# Antibody variants against a Fusarium cyanovirin-N domain-containing protein

The target is a cyanovirin-N domain-containing protein from Fusarium.

Target sequence (residues named without a prefix): MRFAITLLPFILPALATDHKACDCQINNGKGWKYDWQLTFNVCVDNYQQTAEYDNGAGRCIANPHVRLDGDRFYDNCKELAQKGWYPVVNGAIDTTQPKIYARQGGSGCYN

Starting Fv (H: for heavy, L: for light, each numbered sequentially): VH: QITLKESGPTLVKPTQTLTLTCTFSGFSLSSNNVYVSWIRQPPGKALEWLASISGSDNKYYNPSLKSRLTVTKDTSKNQVVLTMTNMDPVDTATYYCARLYWYYFDYWGQGTLVTVSS VL: DIQMTQSPSSLSTSVGDRVTITCRASQDISDDLAWYQQKPGKAPKLLIYDATSLQSGVASRFSGSGSGTDFTFTISSLQPEDVATYFCQQTLGPSYTFGQGTKLEIK

Every structure and binding outcome here is a computational prediction, not a measurement.

## CDR-H3 and target P64

Q: Is binding lost with H:Y103N?

A: Yes, predicted binding declines, and the start remains the running best. H:Y103 lies against target K20, A62, P64 and R67 and hydrogen-bonds to the A62 backbone. Asparagine is probably too short to span that surface, though the variant cannot be placed reliably on the target.

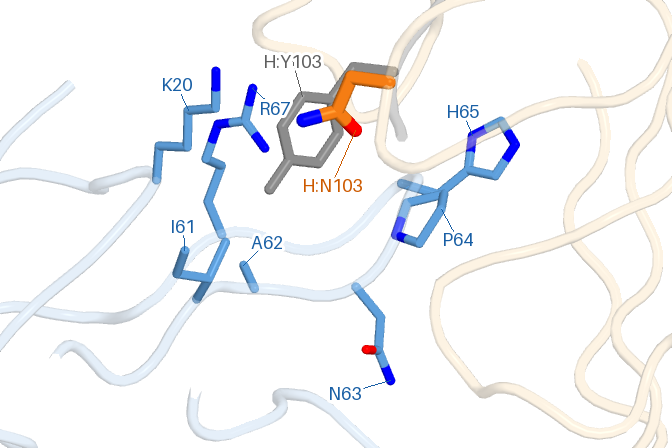
H:Y103N near target K20, A62, P64 and R67, with the old side chain gray, the new one orange and the target's residues blue. In every panel, a dashed line is a polar contact in that particular model; the discussion ignores those that don't recur across predictions.

Q: What does H:Y103T do to binding?

A: It impairs modelled binding and leaves the bound arrangement uncertain. Threonine keeps a hydroxyl, but holds it close to the main chain. It likely supplies neither tyrosine's reach toward A62 nor its broad packing face.

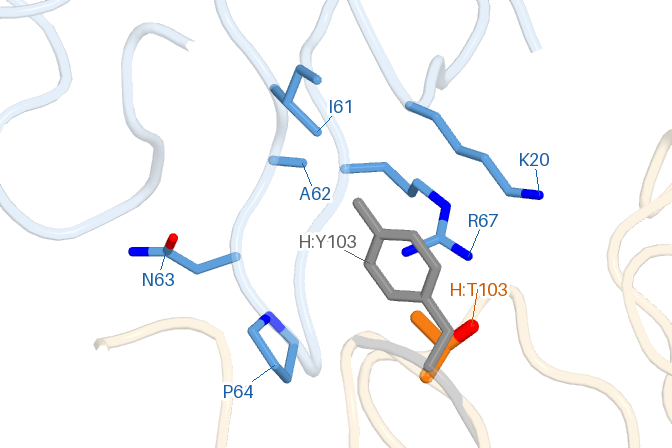
H:Y103T laid onto the earlier design's pose, near target K20, A62, P64 and R67.

## The loops around target H65

Q: Does L:P94H leave affinity intact?

A: No, predicted affinity drops. L:P94 in CDR-L3 hydrogen-bonds to target H65 through its backbone. Proline restricts backbone motion, so it may hold the loop in shape for that bond. Without a dependable pose for the variant, the histidine's own contacts are unknown.

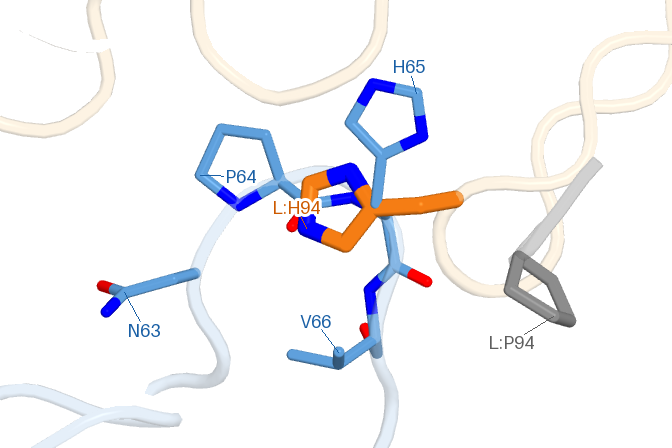
L:P94H overlaid on the earlier pose, beside target P64, H65 and V66.

Q: Is binding lost with H:Y60T/H:L100F?

A: Yes, computed binding declines, and no clear binding mode emerges. H:Y60 in CDR-H2 rests on target H65 and V66, while H:L100 in CDR-H3 meets P64 and H65. Threonine might leave a gap and phenylalanine might crowd its neighbours, but this variant cannot separate the two effects.

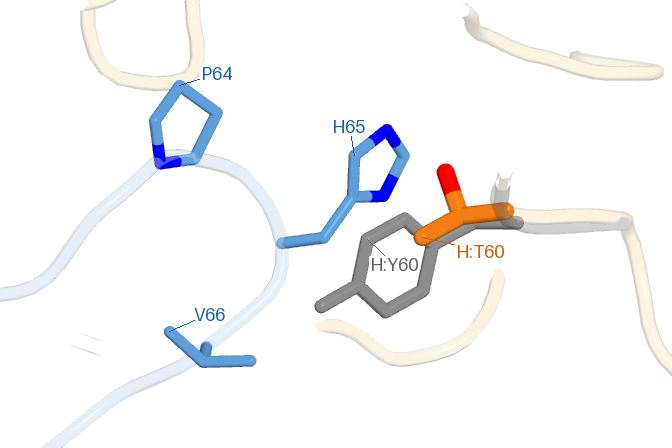
H:Y60T overlaid on the earlier pose, beside target P64, H65 and V66.

Q: How does L:Y96N affect binding?

A: It weakens predicted binding. L:Y96 in CDR-L3 both presses against target H65 and hydrogen-bonds to its backbone. Asparagine can form hydrogen bonds too, but probably lacks the length and surface to do both jobs. The variant's structure is too uncertain to confirm this.

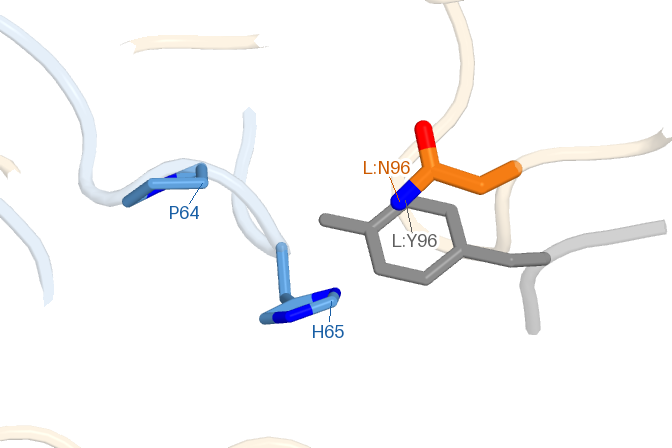
L:Y96N beside target P64 and H65.

## CDR-H1 and target E52

Q: Does H:N33H leave affinity unchanged?

A: No, predicted affinity actually increases, and H:N33H joins the running best. The asparagine only grazes target E52 and P64, whereas histidine forms a hydrogen bond to E52. Its longer side chain plausibly brings a ring NH within reach of this acidic strand residue, turning a marginal contact into a useful one.

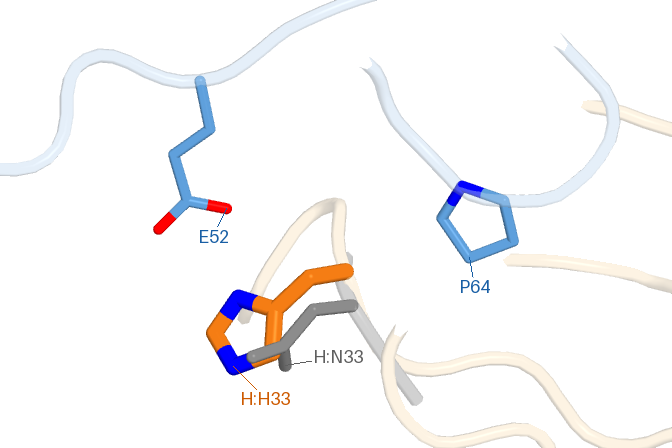
H:N33H beside target E52 and P64.

## The heavy chain against target H65

Q: Is binding lost with H:Y60Q?

A: Yes, modelled binding falls sharply from the new running best, and the complex has no trustworthy pose. Here H:Y60 changes alone. A flexible, polar glutamine seems a poor replacement for the flat ring that lies against target H65 and the hydrophobic V66.

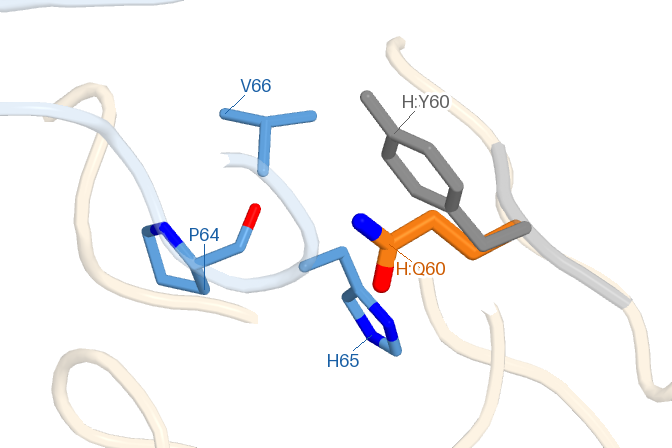
H:Y60Q placed on the earlier pose, near target P64, H65 and V66.

Q: What does H:L100T do to binding?

A: It severely impairs predicted binding. Leucine offers a nonpolar surface to target P64 and H65. The shorter threonine may underfill that space and put a hydroxyl where it has no partner, although its actual position cannot be established.

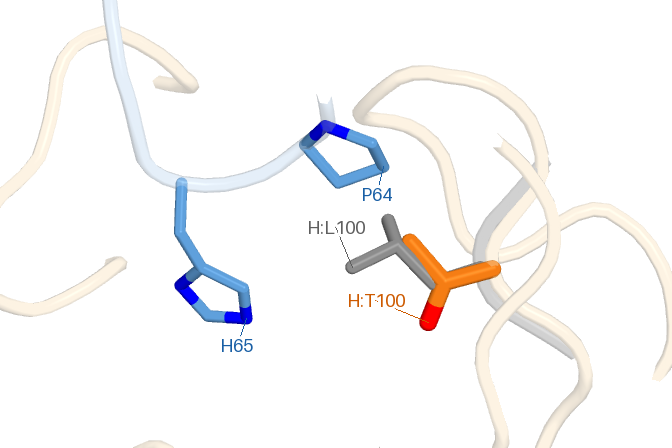
H:L100T placed on the earlier pose, near target P64 and H65.

## CDR-L1 and target K20

Q: Does L:D32Q leave affinity intact?

A: No, computed affinity drops. L:D32 forms salt bridges with target K20 and R67. Glutamine stays polar but has no negative charge to pair with them, which is the likeliest cause. How this variant would sit on the target is unresolved.

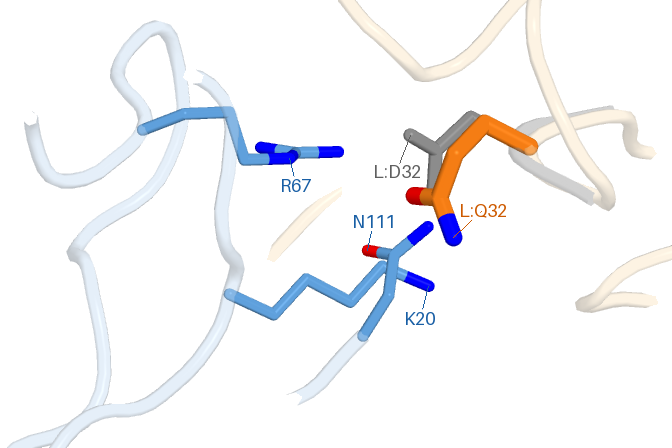
L:D32Q laid onto the earlier pose, near target K20, R67 and N111.

Q: Is binding lost with L:D31L?

A: No, predicted binding is roughly preserved, and the running best keeps L:D31. That aspartate forms a salt bridge with target K20, while leucine finds no lasting contact. The hydrogen bond from L:S30 to target N111 also disappears. K20 has other acidic partners in L:D32 and L:D50, which may make this bridge dispensable.

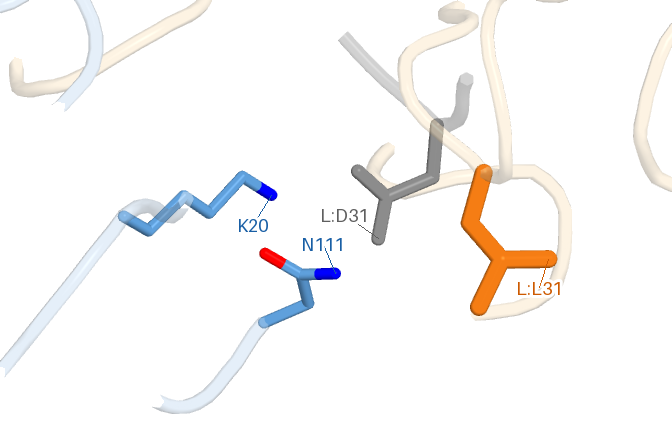
L:D31L beside target K20 and N111.

## The CDR3 loops at target P64 and H65

Q: What does H:Y103T do to binding with H:N33H in place?

A: It greatly weakens modelled binding, again without a reliable pose. The bond to target E52 evidently cannot make up for removing the tyrosine that spans K20, A62, P64 and R67.

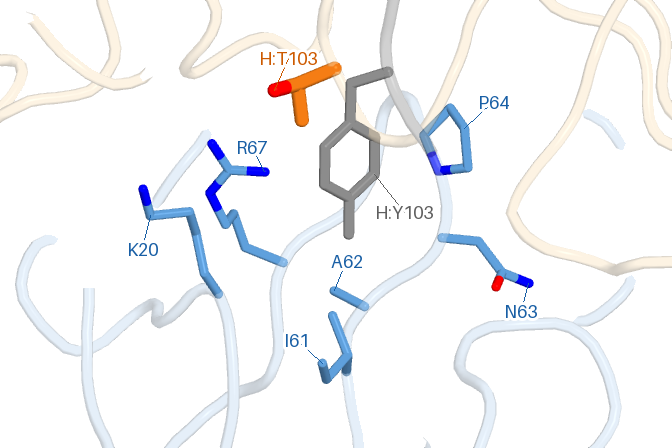
H:Y103T near target K20, A62, P64 and R67.

Q: Does H:Y103L/L:Y96L leave affinity intact?

A: No, predicted affinity drops steeply. Each tyrosine combines packing with a hydrogen bond to the target backbone, H:Y103 at A62 and L:Y96 at H65. Leucine keeps hydrophobic bulk but lacks both ring and hydroxyl. Bulk alone appears insufficient at one or both sites, though the variant's geometry is uncertain.

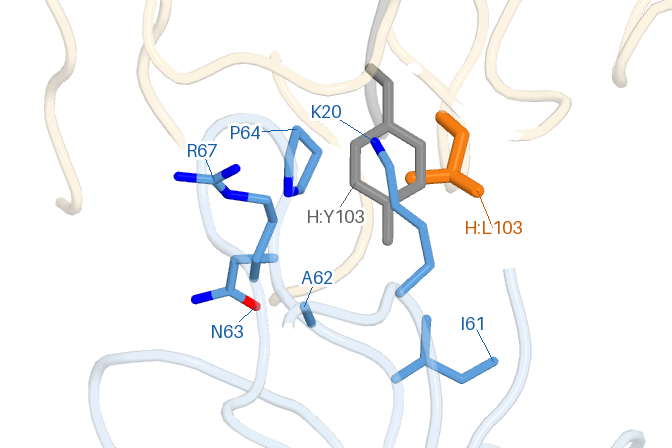
H:Y103L near target K20, A62, P64 and R67.

Q: Is binding lost with H:L100H?

A: Yes, computed binding declines. Histidine contacts target P64 and H65 just as leucine does. Elsewhere, L:P94 picks up target I11 and L:S30 loses its bond to N111. These contacts do not clearly explain the decline, but a polar ring may suit this site less well than a nonpolar chain.

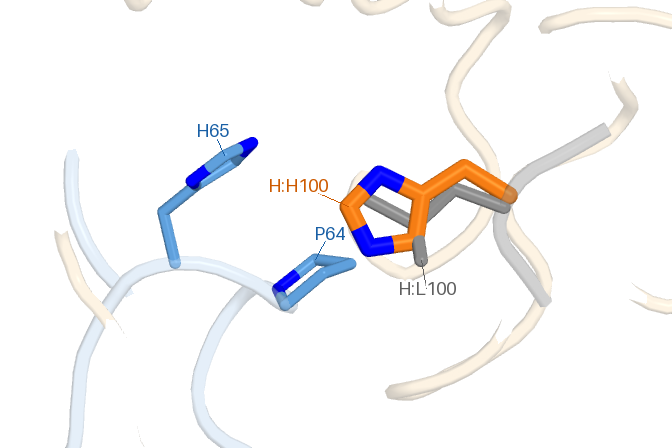
H:L100H beside target P64 and H65, with the old binder laid onto the new pose.

## The CDR1 loops

Q: How does L:S30V affect binding?

A: It leaves predicted binding about the same and is not carried forward. Serine hydrogen-bonds to target N111, whereas valine only brushes A16 and N111. Meanwhile, H:N32 gains a contact with target E52. As with L:D31L, losing the N111 bond appears to cost little.

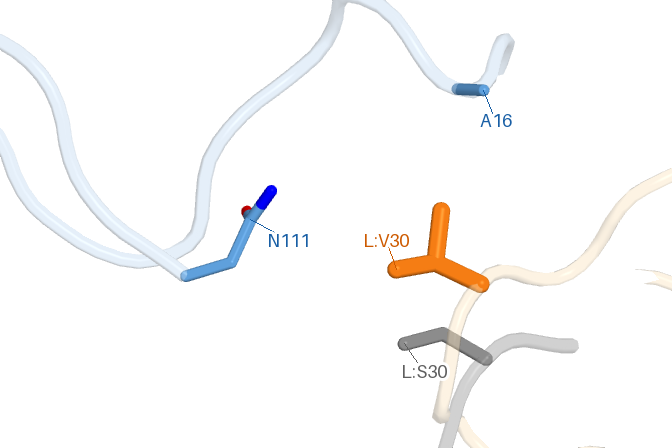
L:S30V beside target A16 and N111.

Q: Does H:Y35W leave affinity unchanged?

A: No, modelled affinity rises, and H:Y35W joins H:N33H in the running best. Both rings lie against target P64 and H65, but tryptophan's larger face may cover them more fully. L:P94 also gains contacts with target I11 and L12, so some of the benefit could arise elsewhere in the interface.

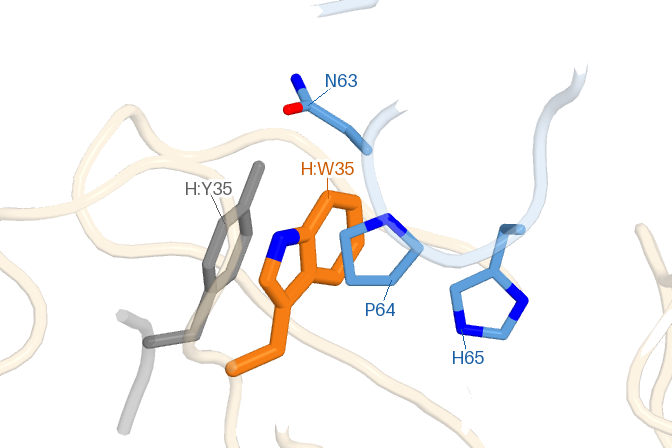
H:Y35W beside target N63, P64 and H65.

## CDR-L3 and the target's loops

Q: Is binding lost with L:L92W/L:Y96T?

A: Yes, predicted binding declines. L:L92 nestles against target A14, L15 and R67, while tryptophan meets D18 instead. Threonine at L:96 loses the bond to the H65 backbone and hardly reaches that residue. Contacts from L:D28 to A16 and from L:P94 to I11 and L12 also go, although H:H33 gains a backbone hydrogen bond to E52. The decline echoes L:Y96N, but the share due to each substitution is unknown.

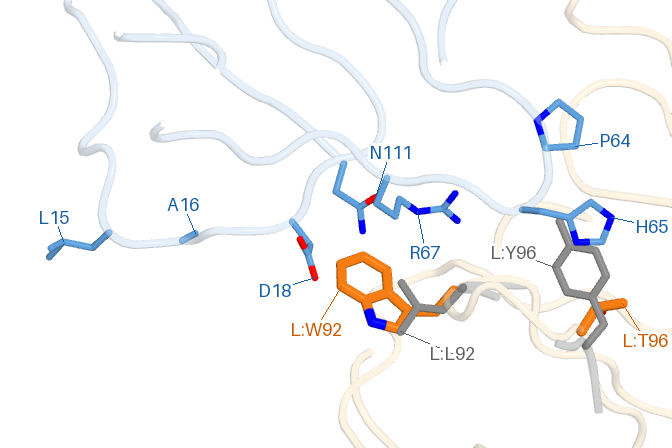
L:L92W/L:Y96T near target L15, D18, H65 and R67.

## CDR-H2, CDR-H3 and the target's strands

Q: What does H:N58Q/H:W102Y do to binding?

A: It greatly enhances predicted binding, and both substitutions enter the running best. H:N58 hydrogen-bonds to target Q49, whereas the longer glutamine rests against Q49 and bonds to N63. At H:102, tyrosine keeps tryptophan's contact with I61 and adds a hydrogen bond to D54, a natural partner for a hydroxyl.

Nearby, H:N32 gains a bond to E52 and H:H33 settles against I61, while L:P94 loses contact with L12 and A14. The wider polar network plausibly explains the gain, but neither substitution can be credited alone.

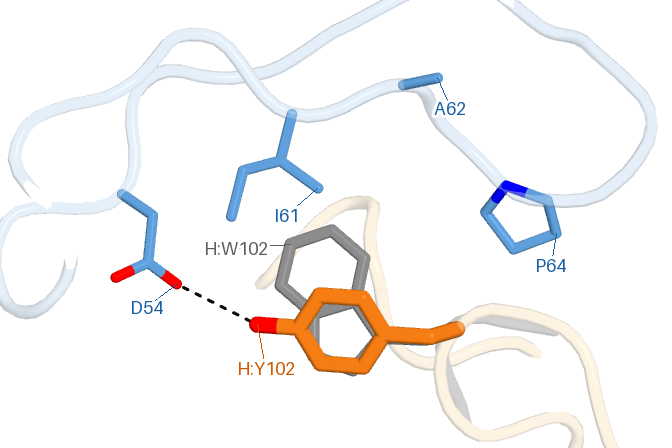
H:W102Y beside target D54, I61, A62 and P64.

## The whole interface

The overall best design carries H:N33H/H:Y35W/H:N58Q/H:W102Y with an unchanged light chain. It is predicted to bind far better than the start, and its interface is modelled with confidence.

Final sequence: VH: QITLKESGPTLVKPTQTLTLTCTFSGFSLSSNHVWVSWIRQPPGKALEWLASISGSDQKYYNPSLKSRLTVTKDTSKNQVVLTMTNMDPVDTATYYCARLYYYYFDYWGQGTLVTVSS VL: DIQMTQSPSSLSTSVGDRVTITCRASQDISDDLAWYQQKPGKAPKLLIYDATSLQSGVASRFSGSGSGTDFTFTISSLQPEDVATYFCQQTLGPSYTFGQGTKLEIK

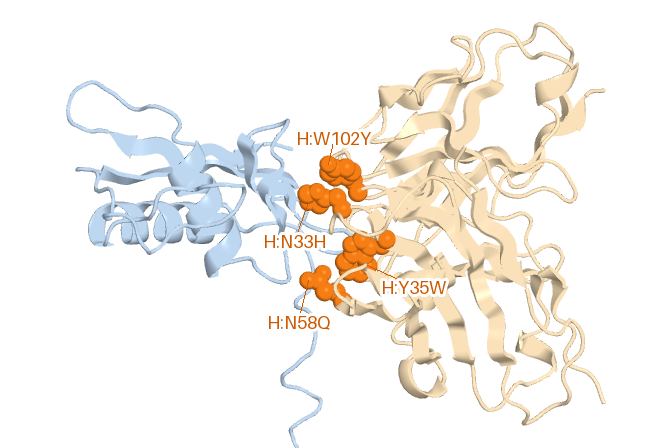
The final complex, with the target pale blue, the binder pale orange and the side chains that differ from the start as orange spheres.

The predictions favor a binder that surrounds target P64 and H65 with aromatic and nonpolar side chains. That means tryptophan at H:35, leucine at H:100 and tyrosine at H:60, H:103 and L:96, with the last two also bonding to the target backbone. Beside this core, target K20 and R67 favor a negative charge at L:32, while L:30 and L:31 each tolerate the hydrophobic replacement tried.

Around the core, the predictions favor side chains that can reach polar partners. Histidine suits H:33, where it ends up against E52 and I61 and bonded to the I61 backbone. Glutamine at H:58 and tyrosine at H:102, assessed only together, engage N63 and D54.

The changes to avoid are replacing the core tyrosines with smaller, nonaromatic residues, putting a polar side chain at H:100, neutralizing L:D32 and exchanging L:P94 for histidine.